# Fitting a minibinder to a diguanylate cyclase

How can a helix grip a surface that mixes greasy side chains, charges and exposed backbone? Hydrophobic groups need snug cover, while polar groups that give up water need new partners. This site on a Rhodoferax sp. diguanylate cyclase poses both problems to a 78-residue helical minibinder.

Target sequence: MVCIALLDIDHFKRVNDVCGHSVGDRVLQEFASIAMGVVREGEVFARWGGEEFLWVMVGKNPDSAIHAVDRLRALVGPSACWATQPGWPVSFSAGVAPLDPREGIEQALRQADDALYRAKVAGRAQTLVH

Starting binder: SEKRELARPAKRLAIRLIEFIVRNRDSDDEETRRLRRFAREAVQSVLNALTRDASEEELRRRLRSLQDVDALIDRLEQ

All structures and outcomes here are computed, and none is measured by experiment. Each mutant is built on and compared with the template, the best design so far. Edits are always in the binder, and target residues are identified as such.

## Mutant 1

Q: In R25K+R40S+Q44L+N48F, loop residue R25 starts against target V2 and V58, and R40 against target G42. Q44 and N48, on helix 2, hydrogen-bond to the target backbone at F45 and R47, respectively. Is predicted binding better or worse?

A: Far worse, and no reliable pose emerges. Leucine and phenylalanine side chains cannot hydrogen-bond to that backbone, which may contribute.

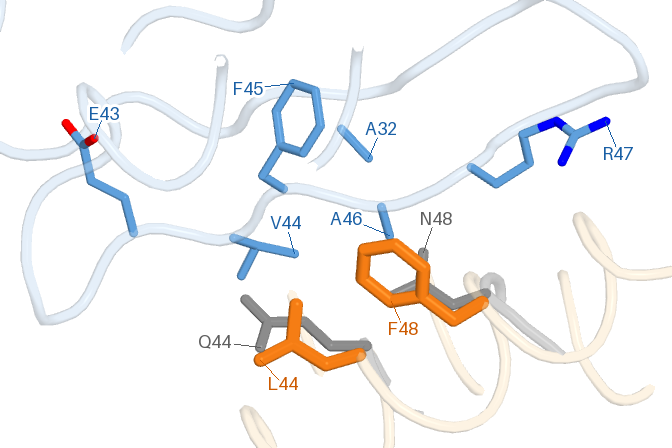
Q44L+N48F overlaid on the template's pose near target F45, A46 and R47, with old side chains gray, new ones orange and target residues blue. Here and below, any dashes link polar atoms that lie close in one sampled model; the text goes by what most predictions agree on, which may be fewer bonds.

## Mutant 2

Q: K11V+I18V alters helix 1, where K11 lies against target W48 and hydrogen-bonds to its backbone, and I18 touches target V56 and I105. Is this a worse binder in the model?

A: Yes, much worse, with no trustworthy placement. Valine lacks lysine's reach and amino group and is a carbon short of isoleucine, so either edit could loosen the fit.

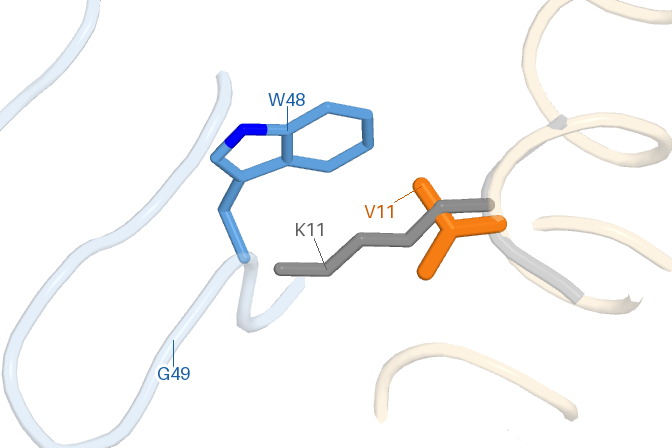
K11V overlaid on the template's pose beside target W48 and G49.

## Mutant 3

Q: Consider I21V+V22I+L47M+T51F. On helix 1, I21 grazes target G42 and V44, and V22 meets target V2 and L99. On helix 2, L47 touches target A46 and W48, while T51 contacts target R47 and G49, hydrogen-bonding to R47 through both side chain and backbone. I'm curious: is the target predicted to be held more firmly?

A: Yes, far more firmly, and this becomes the template. F51 keeps the backbone hydrogen bond and adds target W48, I22 adds target V56, M47 retains only W48, and V21 remains marginal. Binder A14 and R40 gain target W48 and V44, while I18 loses target V56 and N48 loses its hydrogen bond. Fuller hydrophobic cover probably outweighs the lost bonds, though no edit can be credited alone.

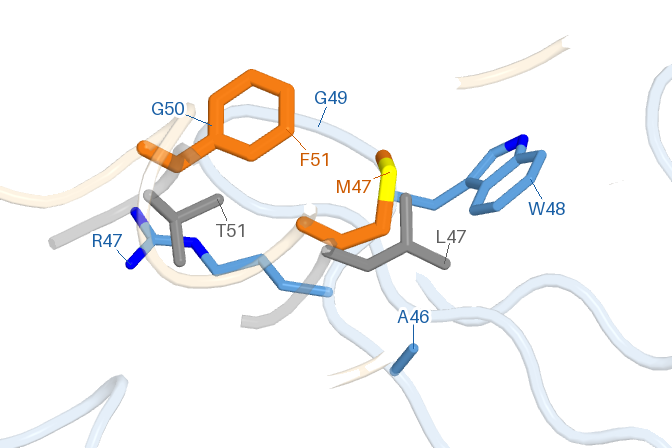
T51F+L47M beside target R47, W48 and G49.

## Mutant 4

Q: E19D+F51S replaces E19, which rests on target I105, and the ring covering target R47, W48 and G49. Does it compromise predicted binding?

A: Yes. D19 scarcely reaches target I105, and S51 keeps only target R47, including the backbone hydrogen bond. Both shorter side chains probably bury too little surface.

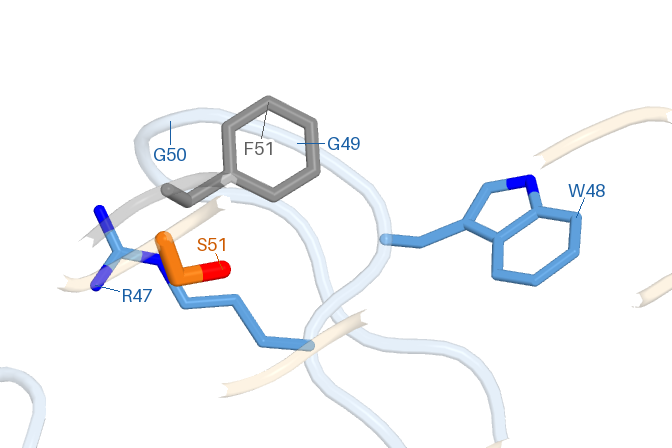
F51S beside target R47, W48 and G49.

## Mutant 5

Q: In N24H+N48D+F51E+V69K, N24 and V69 have no lasting target contact, N48 brushes target R47, and F51 covers the target's 47–49 stretch. Is the binder expected to bind better?

A: No, far worse. H24 and K69 stay clear and D48 remains marginal. E51 touches target R47 and G49 and hydrogen-bonds to the G50 backbone, but loses W48 and the bond to R47. An acid seems a poor substitute for the ring, even near an arginine, though the other edits may contribute.

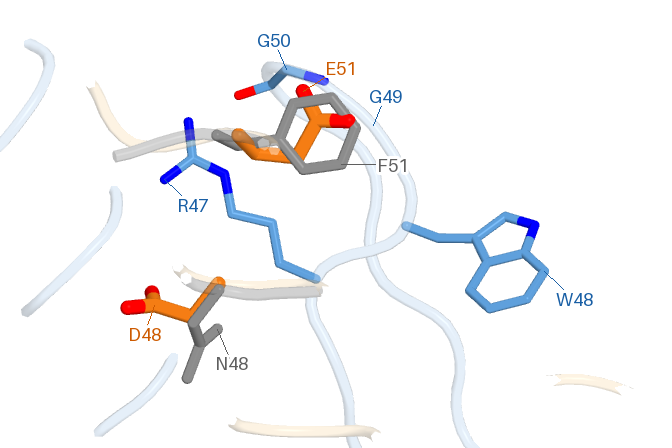
F51E+N48D near target R47, W48, G49 and G50.

## Mutant 6

Q: A14K+F51L changes two residues touching target W48, one on each binding helix. Tell me, is modelled binding better or worse?

A: Far worse. K14 still touches target W48, but M47 trades it for A46, and L51 lands on target L28 and Q29. The binder has shifted, perhaps because lysine crowds the tryptophan or leucine cannot replace a flat ring.

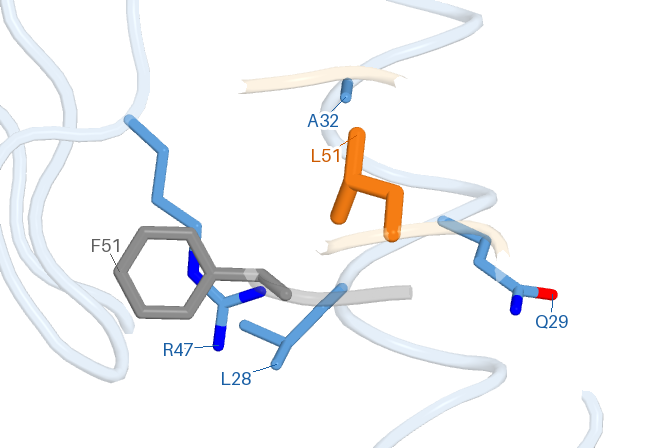
F51L with target L28, Q29, A32 and R47, the old binder overlaid on the new pose.

## Mutant 7

Q: A14V+I15S+R40Y+F51L replaces A14 and F51, both on target W48, I15, which spans target W48, E106 and L109, and R40, on target G42 and V44. Is the predicted binder worse?

A: Yes, by far, and its position is uncertain. Three edits alter the tryptophan's cover, and serine probably leaves hydrophobic surface bare.

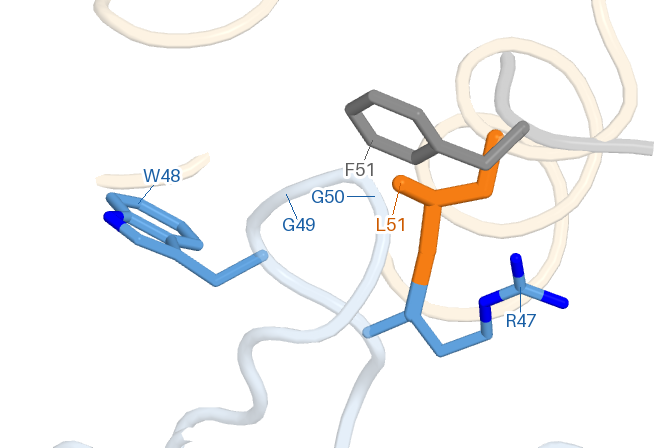
F51L beside target R47, W48 and G49.

## Mutant 8

Q: Take I15L+E19D+R40Y+M47I. I15 touches target W48, E106 and L109, E19 meets target I105, R40 meets target G42 and V44, and M47 meets target W48. Does the model suggest a firmer hold?

A: No, a far weaker one. L15 trades target E106 for I105, which D19 hardly reaches. Y40 keeps only target V44, and I47 adds target R47. Binder I18 gains target V44, but I22 and R25 lose target L99 and V2. Side-chain shape may matter even when hydrophobicity is preserved.

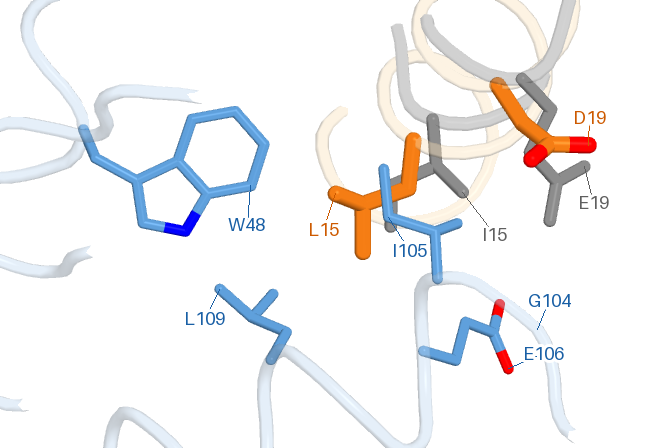
I15L+E19D beside target W48, I105, E106 and L109.

## Mutant 9

Q: K11E+V43E+M47S+N48T replaces K11 and M47, both against target W48, and V43 and N48, which skim target A46 and R47, respectively. Is predicted binding compromised?

A: Yes, severely, with no dependable pose. Glutamate cannot donate lysine's hydrogen bond, and serine offers little hydrophobic cover, so the grip on target W48 probably suffers.

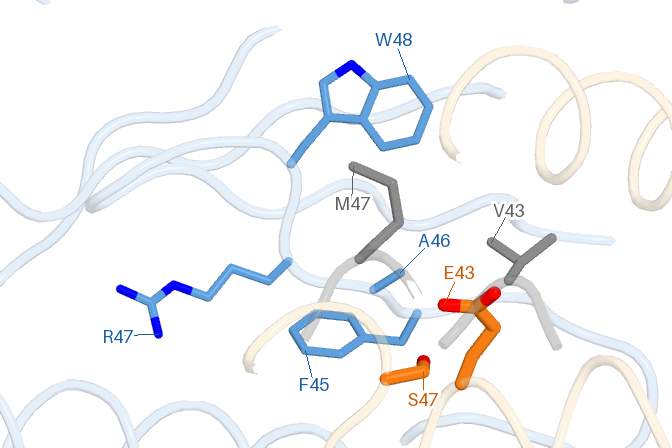
M47S+V43E overlaid on the template's pose near target A46, R47 and W48.

## Mutant 10

Q: In E19V+V21K+I22N+R25W, E19 touches target I105 and V21 grazes target G42 and V44. I22 sits against target V2, V56 and L99, and R25 against target V2 and V58. Does predicted binding improve?

A: No, it is far worse, and the model cannot place the binder with confidence. One plausible cost is putting asparagine's polar amide among three hydrophobic side chains.

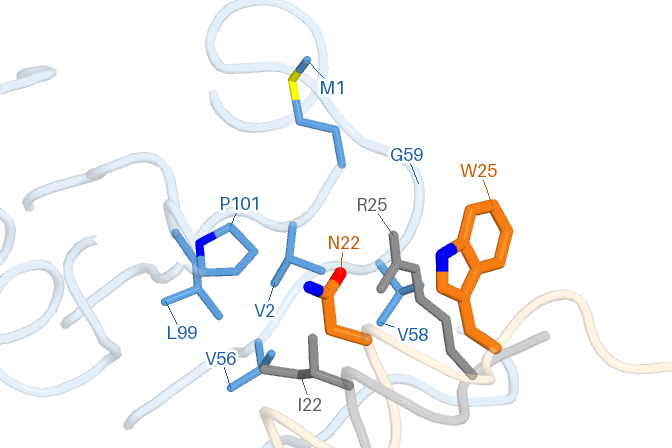
I22N+R25W near target V2, V56, V58 and L99.

## Mutant 11

Q: K11L+A14V+I15L+F51D changes four residues that all touch target W48, with K11 also bonding to its backbone. Is computed binding better or worse?

A: Far worse, with no convincing pose. Leucine cannot make lysine's hydrogen bond, and aspartate puts charge where a ring lay. Either could unsettle the interface.

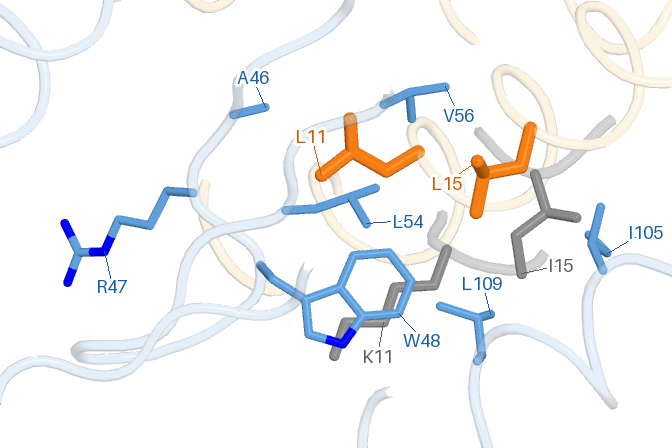
I15L+K11L near target W48, I105 and L109.

## Mutant 12

Q: K3R+F51S pairs an edit at K3, which has no steady target contact, with one at the ring over target R47, W48 and G49. Is this predicted to be a worse binder?

A: Yes, far worse. R3 stays clear. S51 holds target R47 and hydrogen-bonds to the G49 backbone, but neither it nor binder A14 retains target W48. Losing the ring is the likely common cost in both F51S mutants, although the contacts do not clearly explain the larger drop here.

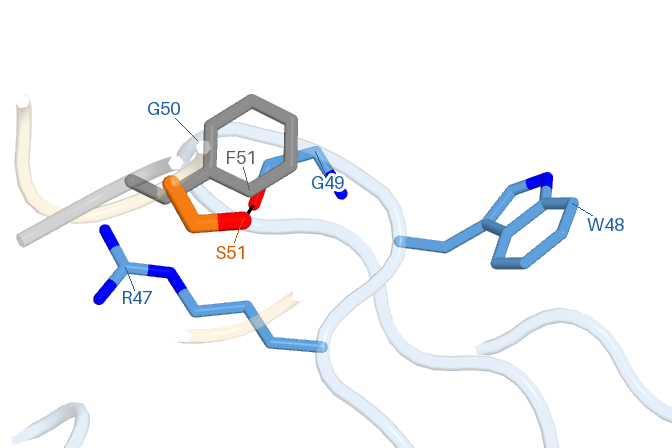
F51S with target R47, W48, G49 and G50.

## Mutant 13

Q: D28P+N48E changes loop residue D28, with no lasting target contact, and N48, which brushes target R47. I'd welcome your view: is the predicted hold firmer?

A: Yes, firmer, and this becomes the template. Neither new residue touches the target steadily, so contacts do not explain the gain. Proline may stiffen the loop, or glutamate may suit the helix better than asparagine.

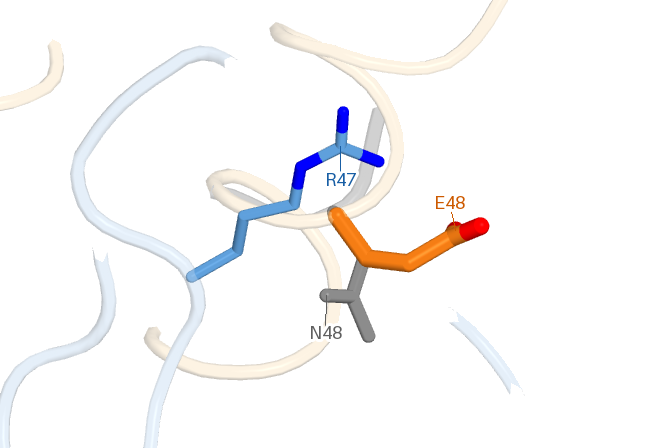
N48E near target R47.

## Mutant 14

Q: K11I+I15E+I18S+Q44N replaces three helix 1 residues on target W48. I15 also meets target E106 and L109, I18 meets target I105, and Q44 bonds to the target's F45 backbone. Does this compromise modelled binding?

A: Yes, greatly, leaving no credible pose. Polar replacements for both isoleucines probably spoil the hydrophobic face, and E15 may repel target E106.

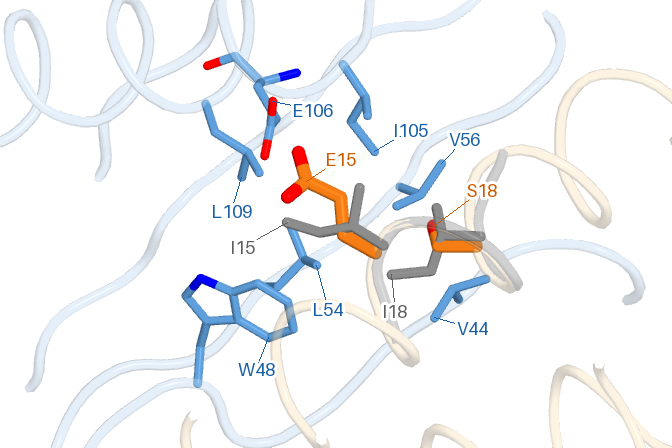
I15E+I18S overlaid on the template's pose near target W48, I105, E106 and L109.

## Mutant 15

Q: L17R+L59G replaces leucines on helices 1 and 3, neither in steady contact with the target. Is binding predicted to be better?

A: No, far worse. Both positions stay off the target. Binder I18 gains target V44 and E48 forms a salt bridge with target R47, while Q44 loses its hydrogen bond. A charge and a flexible glycine may disrupt the binder's own core.

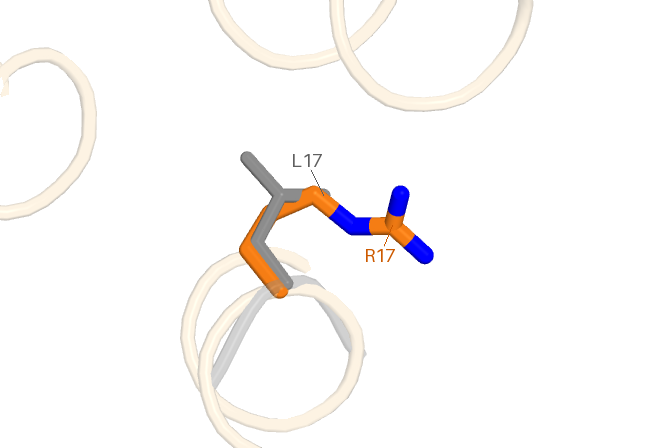
L17R, with no target residue close enough to draw.

## Mutant 16

Q: R52S+D74E changes loop residue R52, which grazes target R47, and D74 on helix 3, which has no steady target contact. Tell me whether predicted binding is better or worse.

A: Better, so both edits are kept. S52 still only grazes target R47 and E74 stays clear, but binder E48 now forms a salt bridge with R47. Removing a nearby positive charge may help, though mutant 15 shows that this bridge alone does not ensure a gain.

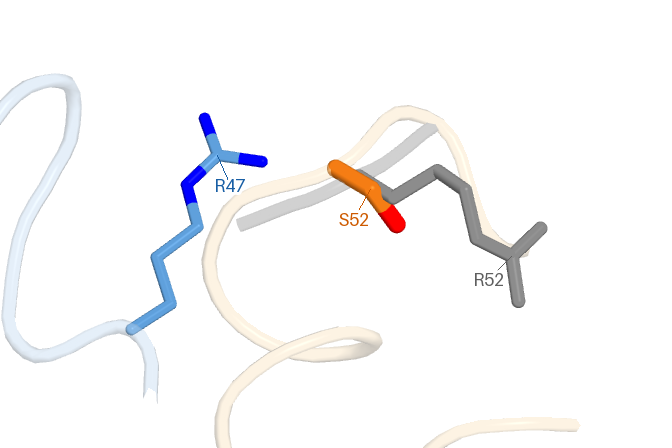
R52S near target R47.

## What this target wants

The best design is mutant 16, carrying I21V+V22I+L47M+T51F+D28P+N48E+R52S+D74E. Its modelled interface is confident, and it is predicted to bind far better than the start.

Final binder: SEKRELARPAKRLAIRLIEFVIRNRDSPDEETRRLRRFAREAVQSVMEALFSDASEEELRRRLRSLQDVDALIERLEQ

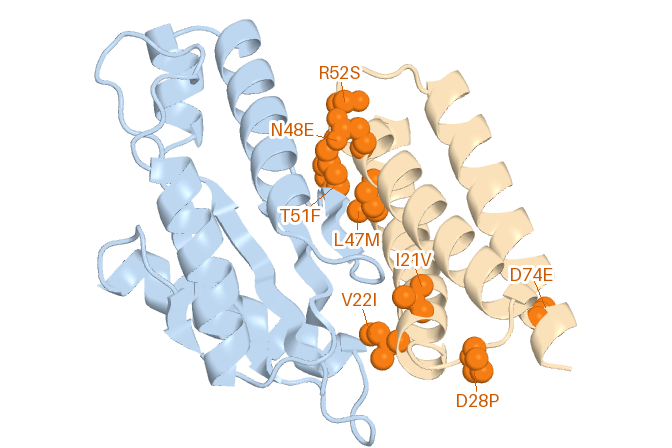
The final complex, with the target pale blue, the binder pale orange and side chains that differ from the start as orange spheres.

The predictions favor surrounding target W48 with a small A14, hydrophobic I15, I18 and M47, and aromatic F51, while K11 bonds to its backbone. They also favor isoleucine at 22 against target V2, V56 and L99, and long side chains at 19, 25 and 40 that reach target I105, V2/V58 and G42/V44, respectively. Near target R47, the preferred combination is an acid at 48 and no arginine at 52.

They disfavor replacing F51 or K11, putting polar groups on the hydrophobic face, and disturbing leucines that may support the fold. Every mutant combines edits, so these preferences for individual positions remain inferences.